# Designing an antibody Fv against PAI 1

The target is protease synthase and sporulation negative regulatory protein PAI 1, from Bacillota.

Target sequence (residues unprefixed): MDKVNIRECKYEDLIKVEKLQRKWANEDITYGFVPAKLSYLESKLGKYFLVAELDNNIIGFVYGTIHEAKNMSIIPNGQFYIEIDDIYILAESRKKGLGSILLDKILEVAKENGIEKSLVYSATKDMDNVIDFYKKHNYKTWYIQMFKD

Starting Fv (heavy chain H:, light chain L:, each numbered sequentially): VH: QVQLVQSGGEVKKPGASVKVSCKASGYDLDEYDMSWVRQAPGQGLEWMGWIFTYNGKTNYEQKFQGRVTMTTDTSTGTAYMELRSLTSDDTAVYYCARDLEERRYEFDPDAMGVWGQGTTVTVSS VL: DIQLTQSPDSLAVSLGERATINCKSSQSVLWFPREKNLLAWYQQKPGQPPKLLIYWDYDRHSGVPDRFSGSGSGTDFTLTISSLQAEDVAVYYCQQYYSFPFTFGGGTKVDIK

This is the structural model for those sequences.
């Protein structure tokens, strides 16, 4: 039986999230990624920092930041939105819908606080799959930056 | 709380080198990137270079390339800038300046949120 | 390299009046994900290091009075002091941190008329 619990991250969870940050860095799936340290993660604690817990293990996380839009082409001045800063699931726990569950939950928490708009940007090395993931959650592509060697 | 304390002023002769230290307190040196900026008497601010304090990678302004070395010692929480082959044009106040926000990517440019008090280097014959 | 041109070089303003300092970038410094310019403003008083006032185009650094504001349109940026105080006498610098090498404007000296 799948007993994954999605909940707000607590201070005592931060060591485990830091370990996931290092696993993310070691996978080398994001251009230029530097794993977050405890001090940064502590600064993100609150209702917009969620963890996926299975049998007392943290197997994924998401956190975001609330911003007020000013001079943006896609969000009217004075409206608030949540930027999804980091979302990660352990490689062995992927393809079970956990990423969608985490994203849905953080967006639900934002909506409960009157925030219905969201942005994300990514330096992923697997951009096609990341785009498909967010499009399934009703995100629209705003811009893409591409490079040629 | 968070502060950068630099080494004292120095008088040097042309052709010598100078090594300025910058001691970080109130935070871990490897969490925030750092720039070095100088200011000649009566002149504006001049960016010299930047160091990625996590792994020591640097980016130097072209005019200093080959003459400057920026390093860190995380065990003491101290950054260093060494400028070699000094001329009278190098007479200036030298500042270390830390990024405002903790870095999340290798090239994560930021404003300079915390400044050292400055180190006066005078180059005279 | 991105060049920043400040104007005027010096400015004298009566106490309580508005001071306006301009900075022009030779090219865009727009960070597209938030449509904010990677442009900062610093204040420097004699014998002191520079002090960050404004970053991310418009954001005031902690502890900076709300009489200081930043604005921008395209490559033209403005620092405004809405009601000049005696302690605002200083040299002001703009700085881009969009790309290496980072560059500063030439500075604007603000004095009381």
């Amino acid at each position: 039986m799948d007993k994954v619990n999605i909940r707000e991250c607590k201070y005592e969870d931060l060591i485990k999230v830091e370990k996931l940050q290092r696993k993310w860095a070691n996978e080398d799936i994001t251009y230029g990624f530097v794993p977050a340290k405890l001090s940064y993660l502590e600064s993100k604690l609150g209702k917009y920092f969620l963890v996926a817990e299975l049998d007392n293990n943290i197997i994924g996380f998401v956190y975001g930041t609330i911003h007020e839009a000013k001079n943006m082409s896609i969000i009217p001045n004075g409206q608030f939105y949540i930027e999804i800063d980091d979302i990660y699931i352990l490689a062995e726990s992927r393809k079970k819908g956990l990423g969608s569950i985490l994203l849905d939950k953080i967006l639900e928490v934002a909506k409960e606080n009157g925030i219905e708009k969201s942005l994300v940007y990514s330096a992923t090395k697997d951009m096609d799959n990341v785009i498909d993931f967010y499009k399934k959650h009703n995100y629209k592509t705003w811009y893409i930056q591409m490079f040629k060697d | 709380q968070v502060q950068l304390v630099q080494s004292g002023g120095e008088v040097k002769k042309p052709g010598a080198s100078v090594k300025v230290s910058c001691k970080a307190s109130g935070y871990d040196l490897d969490e925030y990137d750092m720039s070095w900026v100088r200011q000649a008497p009566g002149q504006g601010l001049e960016w010299m270079g930047w160091i990625f304090t996590y792994n020591g990678k640097t980016n130097y302004e072209q005019k200093f390339q080959g003459r400057v070395t920026m390093t860190t010692d995380t065990s003491t929480g101290t950054a260093y800038m060494e400028l070699r082959s000094l001329t009278s044009d190098d007479t200036a106040v030298y500042y270390c300046a830390r990024d405002l926000e903790e870095r999340r990517y290798e090239f994560d440019p930021d404003a300079m949120g915390v400044w050292g008090q400055g180190t006066t280097v005078t180059v005279s014959s | 390299d991105i060049q920043l041109t400040q104007s005027p070089d010096s400015l004298a303003v009566s106490l309580g009046e508005r001071a306006t300092i301009n900075c022009k970038s030779s090219q865009s410094v727009l960070w597209f994900p938030r449509e904010k310019n990677l442009l900062a403003w610093y204040q420097q008083k004699p014998g002191q290091p520079p002090k960050l006032l404004i970053y991310w185009d418009y954001d005031r650094h902690s502890g900076v009075p709300d009489r200081f504001s930043g604005s921008g349109s395209g490559t033209d940026f403005t620092l405004t002091i809405s009601s000049l105080q005696a302690e605002d006498v200083a040299v002001y610098y703009c700085q881009q941190y969009y790309s290496f090498p980072f560059t500063f404007g030439g500075g604007t000296k603000v004095d009381i008329k």

All structures and binding outcomes here are computed predictions, not measurements.

## Candidate 1

Do L:W31I, L:R34M and L:E35H together improve predicted affinity?

No, predicted affinity drops sharply. In the starting design, L:W31 rests against Y121, L:R34 forms a salt bridge with E83, and L:E35 hydrogen-bonds to S73. The candidate has no reliable pose. Losing aromatic surface, charge pairing or hydrogen bonds could each matter, but their effects cannot be separated.

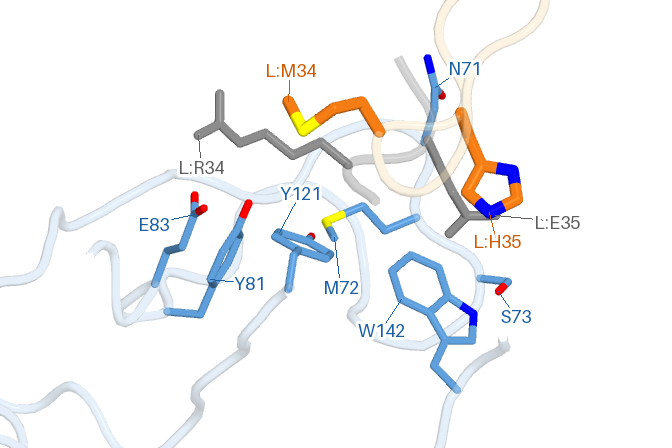
L:E35H and L:R34M near S73, E83 and W142, with old side chains gray, new ones orange and target residues blue. The close-ups each come from a single predicted structure, whose polar contacts are dashed; the description keeps to bonds found in a majority of the models.

## Candidate 2

Is predicted binding enhanced by L:E35T?

No, predicted binding is diminished. The glutamate lies against M72, S73 and W142 and hydrogen-bonds to the backbone and side chain of S73. Threonine is polar but may be too short to reach these partners, though its placement is uncertain.

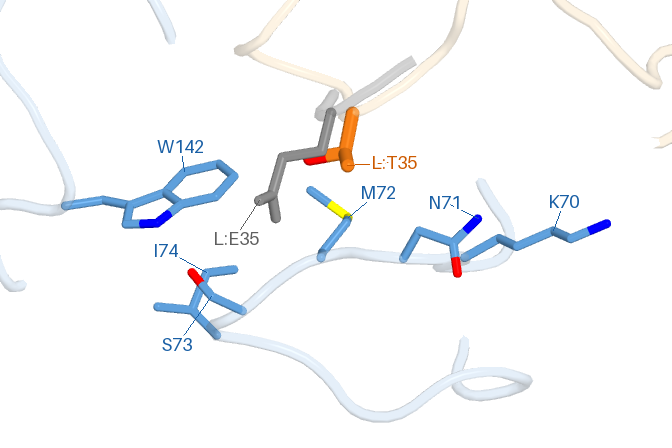
L:E35T beside M72, S73 and W142.

## Candidate 3

Does L:P33F reduce the binder's modelled hold on the target?

Yes, the modelled hold is greatly reduced. Proline fits against Y121 and Y143, whereas phenylalanine yields no dependable pose. The larger ring probably crowds these tyrosines.

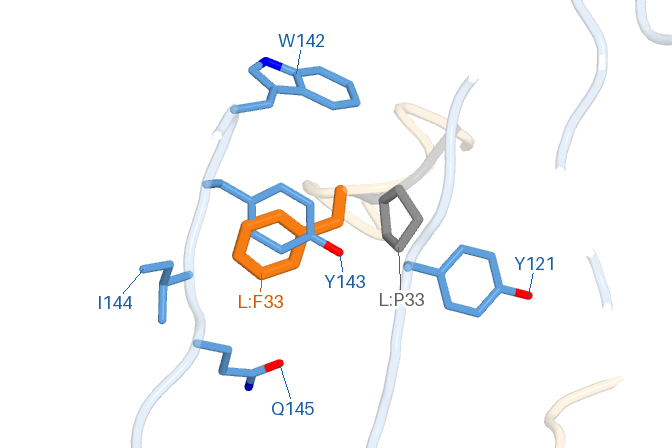
L:P33F, laid onto the earlier design's pose, near Y121 and Y143.

## Candidate 4

True or false: H:E102L costs the binder some predicted binding.

True, much predicted binding is lost. The glutamate leans on Y40 and hydrogen-bonds to its backbone. Leucine's side chain cannot make that bond, which may be why the complex is no longer placed with confidence.

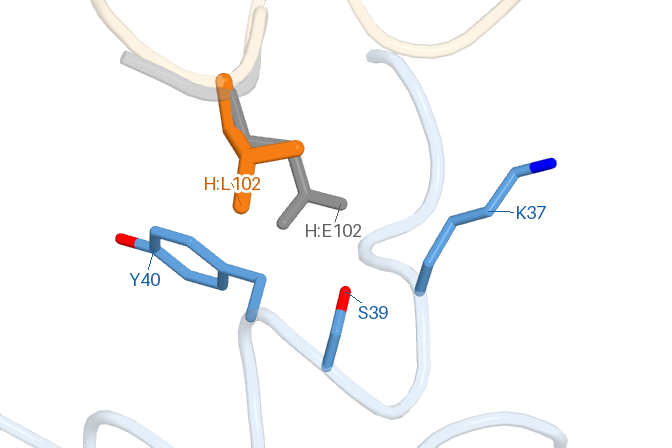
H:E102L beside K37, S39 and Y40.

## Candidate 5

Is a candidate with H:E102Q, H:E106V and L:F100S expected to bind more poorly than the best design so far?

No, it is predicted to bind more strongly, and all three changes are carried forward. H:Q102 stays against Y40 but hydrogen-bonds to S39 instead of the Y40 backbone. H:V106 preserves the packing and backbone-to-backbone bond with G32, and L:100 makes no steady contact before or after. Shedding two negative charges may help, but no change is tested alone.

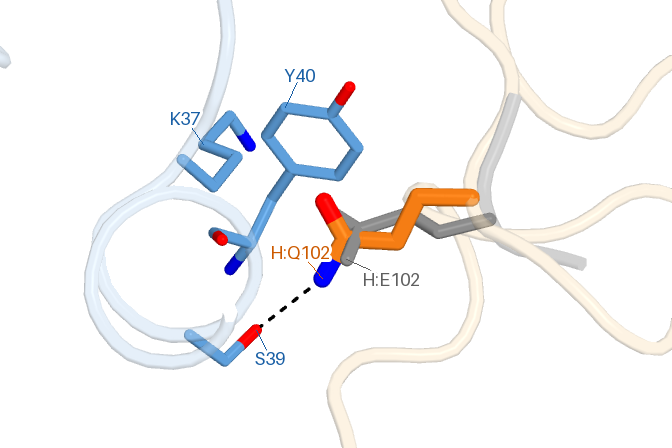
H:E102Q beside K37, S39 and Y40.

## Candidate 6

Does L:V29L outperform the best design so far in predicted binding?

No, it is predicted to underperform. Neither side chain touches the target consistently, so the contacts do not explain the loss.

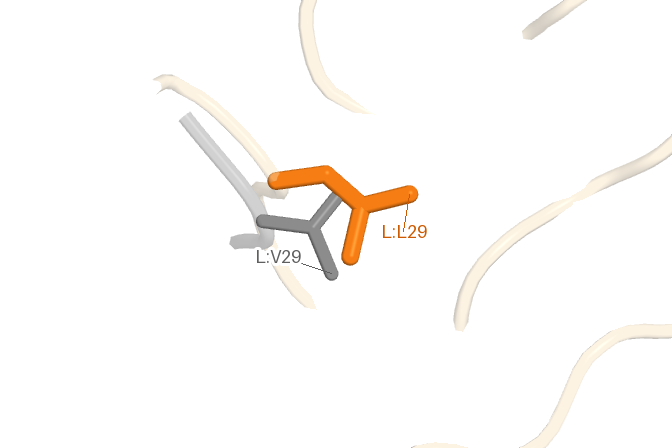
L:V29L, with no target residue close enough to be drawn.

## Candidate 7

Does H:F107W improve predicted affinity?

Yes, predicted affinity improves, and the change is kept. Phenylalanine has no lasting target contact, while tryptophan reaches Y31, G32 and A123 and hydrogen-bonds to Y121. Nearby, H:Y105 also gains contact with Y121. The larger indole appears to fill unused space while offering an NH donor that phenylalanine lacks.

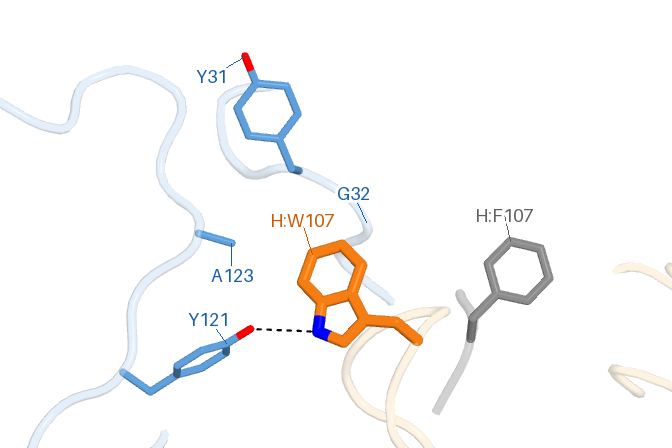
H:F107W among Y31, G32, Y121 and A123.

## Candidate 8

Is predicted binding enhanced by combining H:Q102G, H:Y105F and H:W107F?

No, predicted binding is greatly diminished, and no trustworthy pose emerges. Glycine removes the side chain that meets S39 and Y40, H:Y105F strips the hydroxyl from the ring against F33 and Y121, and H:W107F reverses the previous gain. That reversal probably contributes, but each change's share is unknown.

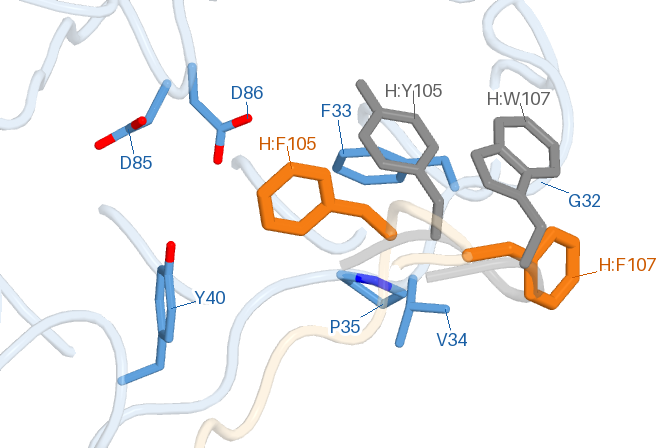
H:Y105F and H:W107F, laid onto the earlier design's pose, with G32, F33 and V34.

## Candidate 9

Does H:Q102Y reduce the modelled hold on the target?

Yes, the modelled hold is reduced. Tyrosine keeps Y40, adds A36 and bonds to the K37 backbone in place of S39. Elsewhere, H:D28 gains a salt bridge with K37 and L:P33 a backbone bond to Y121. However, H:R104 loses A36, H:Y105 loses Y121 and H:W107 loses A123, suggesting that the bulky ring unsettles the rest of CDR-H3.

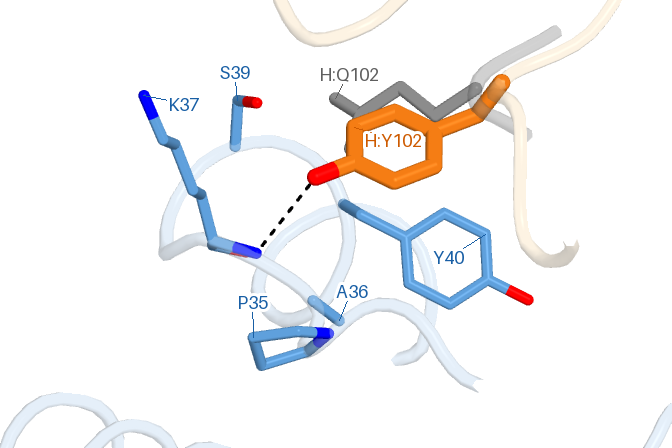
H:Q102Y beside A36, K37, S39 and Y40.

## Candidate 10

True or false: L:P33A costs the binder some predicted binding.

False; predicted binding is about the same, and the best design so far keeps proline. Alanine gives up Y121 but stays against Y143, bonding to it through its own backbone. L:R34 picks up Y121 as H:Y105 loses it, L:F32 loses Y143, and H:Q102 trades S39 for the P35 and K37 backbones. Compared with L:P33F, this suggests that small size matters more than proline's rigidity.

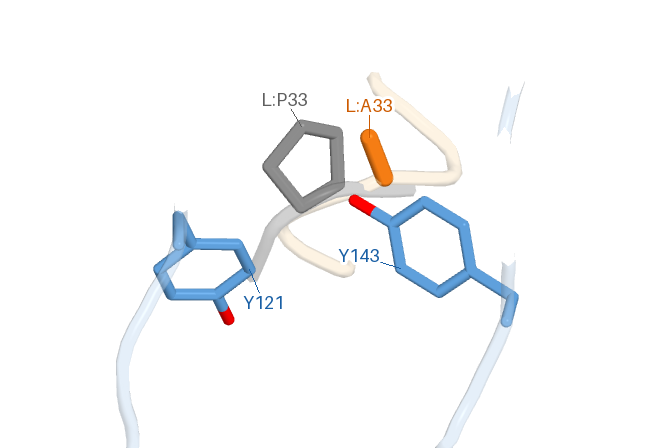
L:P33A beside Y121 and Y143.

## Candidate 11

Is H:Y105L expected to bind more poorly than the best design so far?

Yes, it is predicted to bind far more poorly. Tyrosine presses against F33 and Y121, but leucine only grazes the loop from Y31 to V34. Hydrophobicity alone seems insufficient where a broad, flat ring can meet other aromatics.

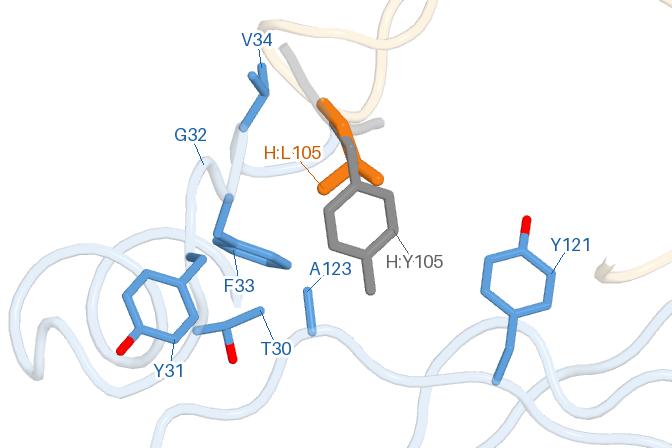
H:Y105L near Y31, G32, F33, V34 and Y121.

## Candidate 12

Does H:R104K with L:R34L outperform the best design so far in predicted binding?

No, it is predicted to underperform badly, with no credible pose. H:R104 forms a salt bridge with D86, hydrogen-bonds to Q21, Y63 and the V34 backbone, and lies against A36 and Y40. Lysine keeps the charge but probably cannot span this network as arginine's branched guanidinium does. Leucine also forfeits the L:R34 salt bridge to E83, so either change may be responsible.

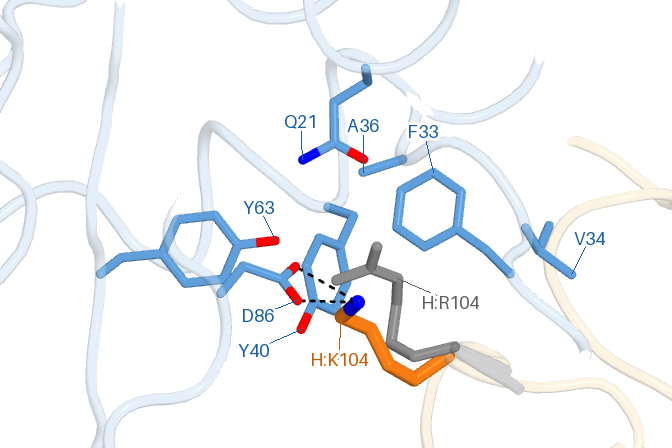
H:R104K among Q21, V34, Y63 and D86.

## Candidate 13

Do H:R104H and L:P33W together improve predicted affinity?

No, predicted affinity drops steeply, and the pose is uncertain. Histidine, shorter and mostly neutral, is unlikely to replace arginine's links to Q21, Y63 and D86. Tryptophan may crowd Y121 and Y143, as suspected for L:P33F. Either could account for the drop.

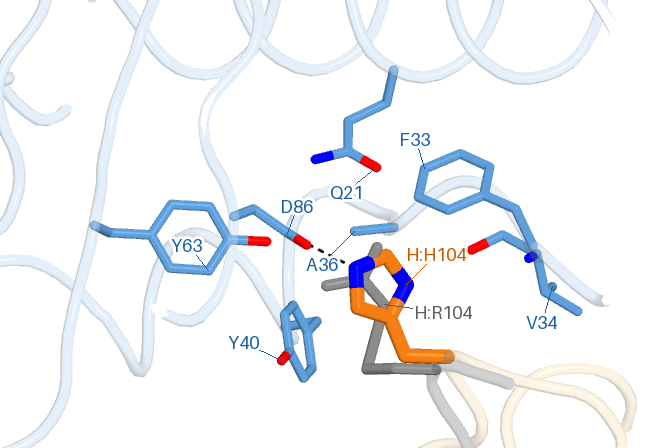
H:R104H among Q21, V34, Y63 and D86.

## Candidate 14

Is predicted binding enhanced by L:E35L?

No, predicted binding is severely diminished. Leucine retains W142 but loses M72 and the hydrogen bonds to S73. Elsewhere, H:Q102 loses S39, and H:Y105 and L:P33 lose Y121. New backbone bonds from L:F32 and L:P33 to Y143, and contact between L:R34 and Y121, do not compensate. Together with L:E35T, this suggests a need for both reach and a polar tip.

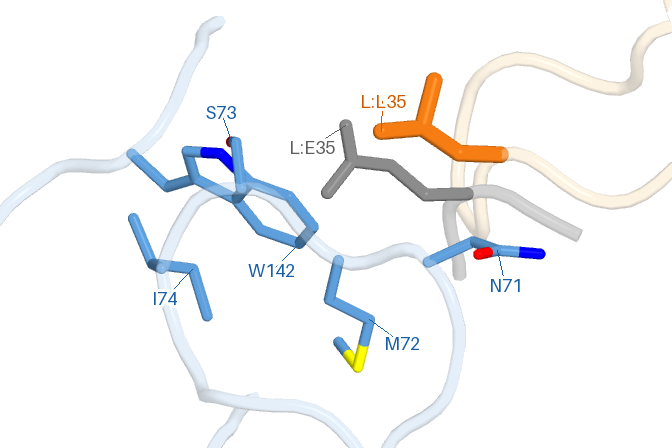
L:E35L beside M72, S73 and W142.

## Candidate 15

Do H:Y54W, H:R103F and H:V106Q reduce the modelled hold on the target?

Yes, the modelled hold is much reduced. H:W54 adds K37 to that position's contacts with V34 and P35, and H:F103 settles against V34, which arginine only brushes. But H:Q106 keeps just the backbone bond to G32, H:W107 loses Y31 and G32, and H:Y105 loses Y121. Looser packing around G32 may outweigh the gains, though no single change can be blamed.

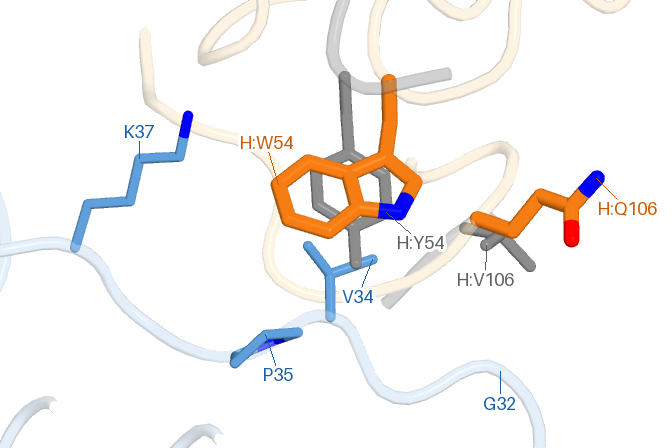
H:Y54W and H:V106Q with G32, V34, P35 and K37.

## Candidate 16

True or false: H:R103P with H:P109Q costs the binder some predicted binding.

False; it gains predicted binding, and both changes are kept. H:103 only skims V34 before and after, and H:109 has no stable target contact in either form. L:P33 gains a backbone bond to Y121, while H:Y105 loses its contact there. Direct contacts hardly explain the gain; relocating a proline may favor the bound shape of CDR-H3.

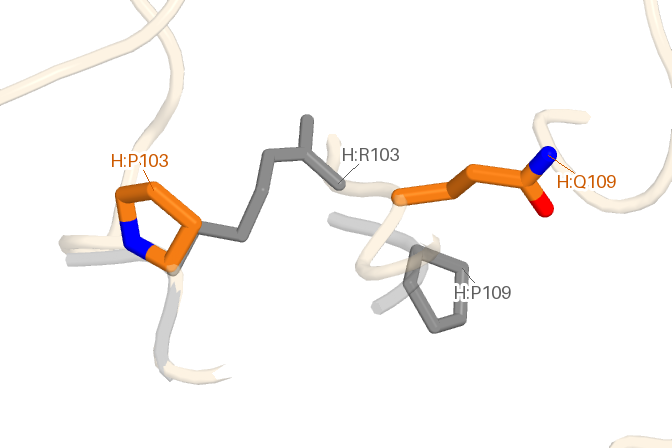
H:R103P and H:P109Q, with no target residue close enough to be drawn.

## Candidate 17

Is H:Y105Q with L:F32E expected to bind more poorly than the best design so far?

Yes, predicted binding is far poorer, and the binder cannot be placed reliably. H:Y105 sits against G32 and F33, and L:F32 against Y143. Flexible polar side chains probably cover these largely aromatic surfaces less well, although neither change is isolated.

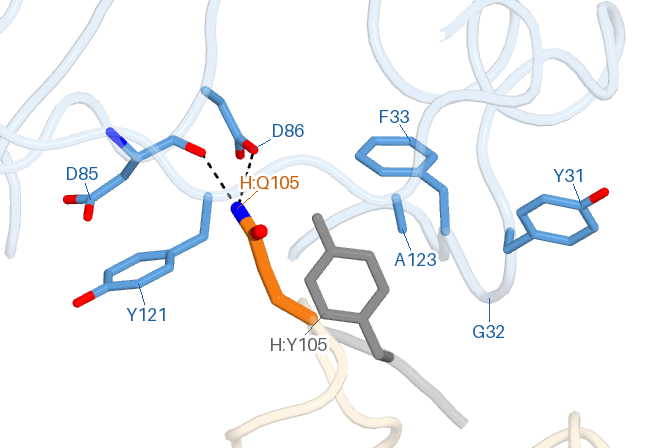
H:Y105Q near Y31, G32, F33 and Y121.

## What the target wants

Candidate 16 is the best overall, with far better predicted binding than the start. It carries H:E102Q, H:R103P, H:E106V, H:F107W, H:P109Q and L:F100S.

Final sequence: VH: QVQLVQSGGEVKKPGASVKVSCKASGYDLDEYDMSWVRQAPGQGLEWMGWIFTYNGKTNYEQKFQGRVTMTTDTSTGTAYMELRSLTSDDTAVYYCARDLEQPRYVWDQDAMGVWGQGTTVTVSS VL: DIQLTQSPDSLAVSLGERATINCKSSQSVLWFPREKNLLAWYQQKPGQPPKLLIYWDYDRHSGVPDRFSGSGSGTDFTLTISSLQAEDVAVYYCQQYYSSPFTFGGGTKVDIK

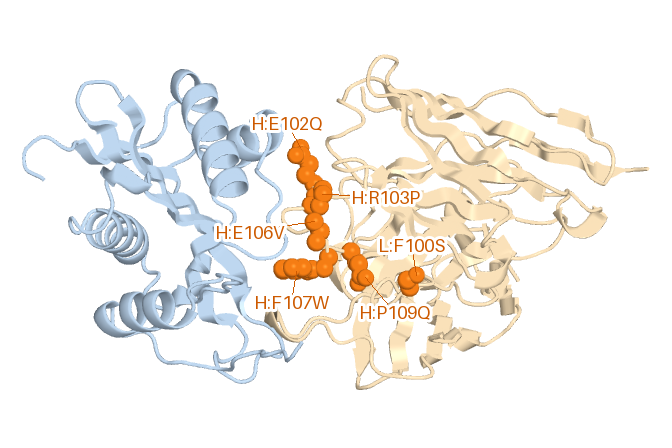
The final complex, with the target pale blue, the binder pale orange and side chains that differ from the start as orange spheres.

The predictions favor a CDR-H3 fitted closely along the target from Y31 to Y40. That means a medium-sized polar residue at H:102 for S39 and Y40, an aromatic ring at H:105 against F33, and snug contact between H:106 and G32. Tryptophan at H:107 is the only gain traced to a single change. Arginine appears to suit the network around D86 at H:104, though its replacements come only in combinations.

In CDR-L1, they favor a small residue at L:33 against Y121 and Y143, and glutamate at L:35 for S73. Less directly, they support an aromatic at L:32 and arginine at L:34 for E83.

They disfavor bulky rings at L:33 or H:102, leucine in place of the hydrogen-bonding side chains at H:102 or L:35, and new contacts that come at the expense of existing CDR-H3 packing.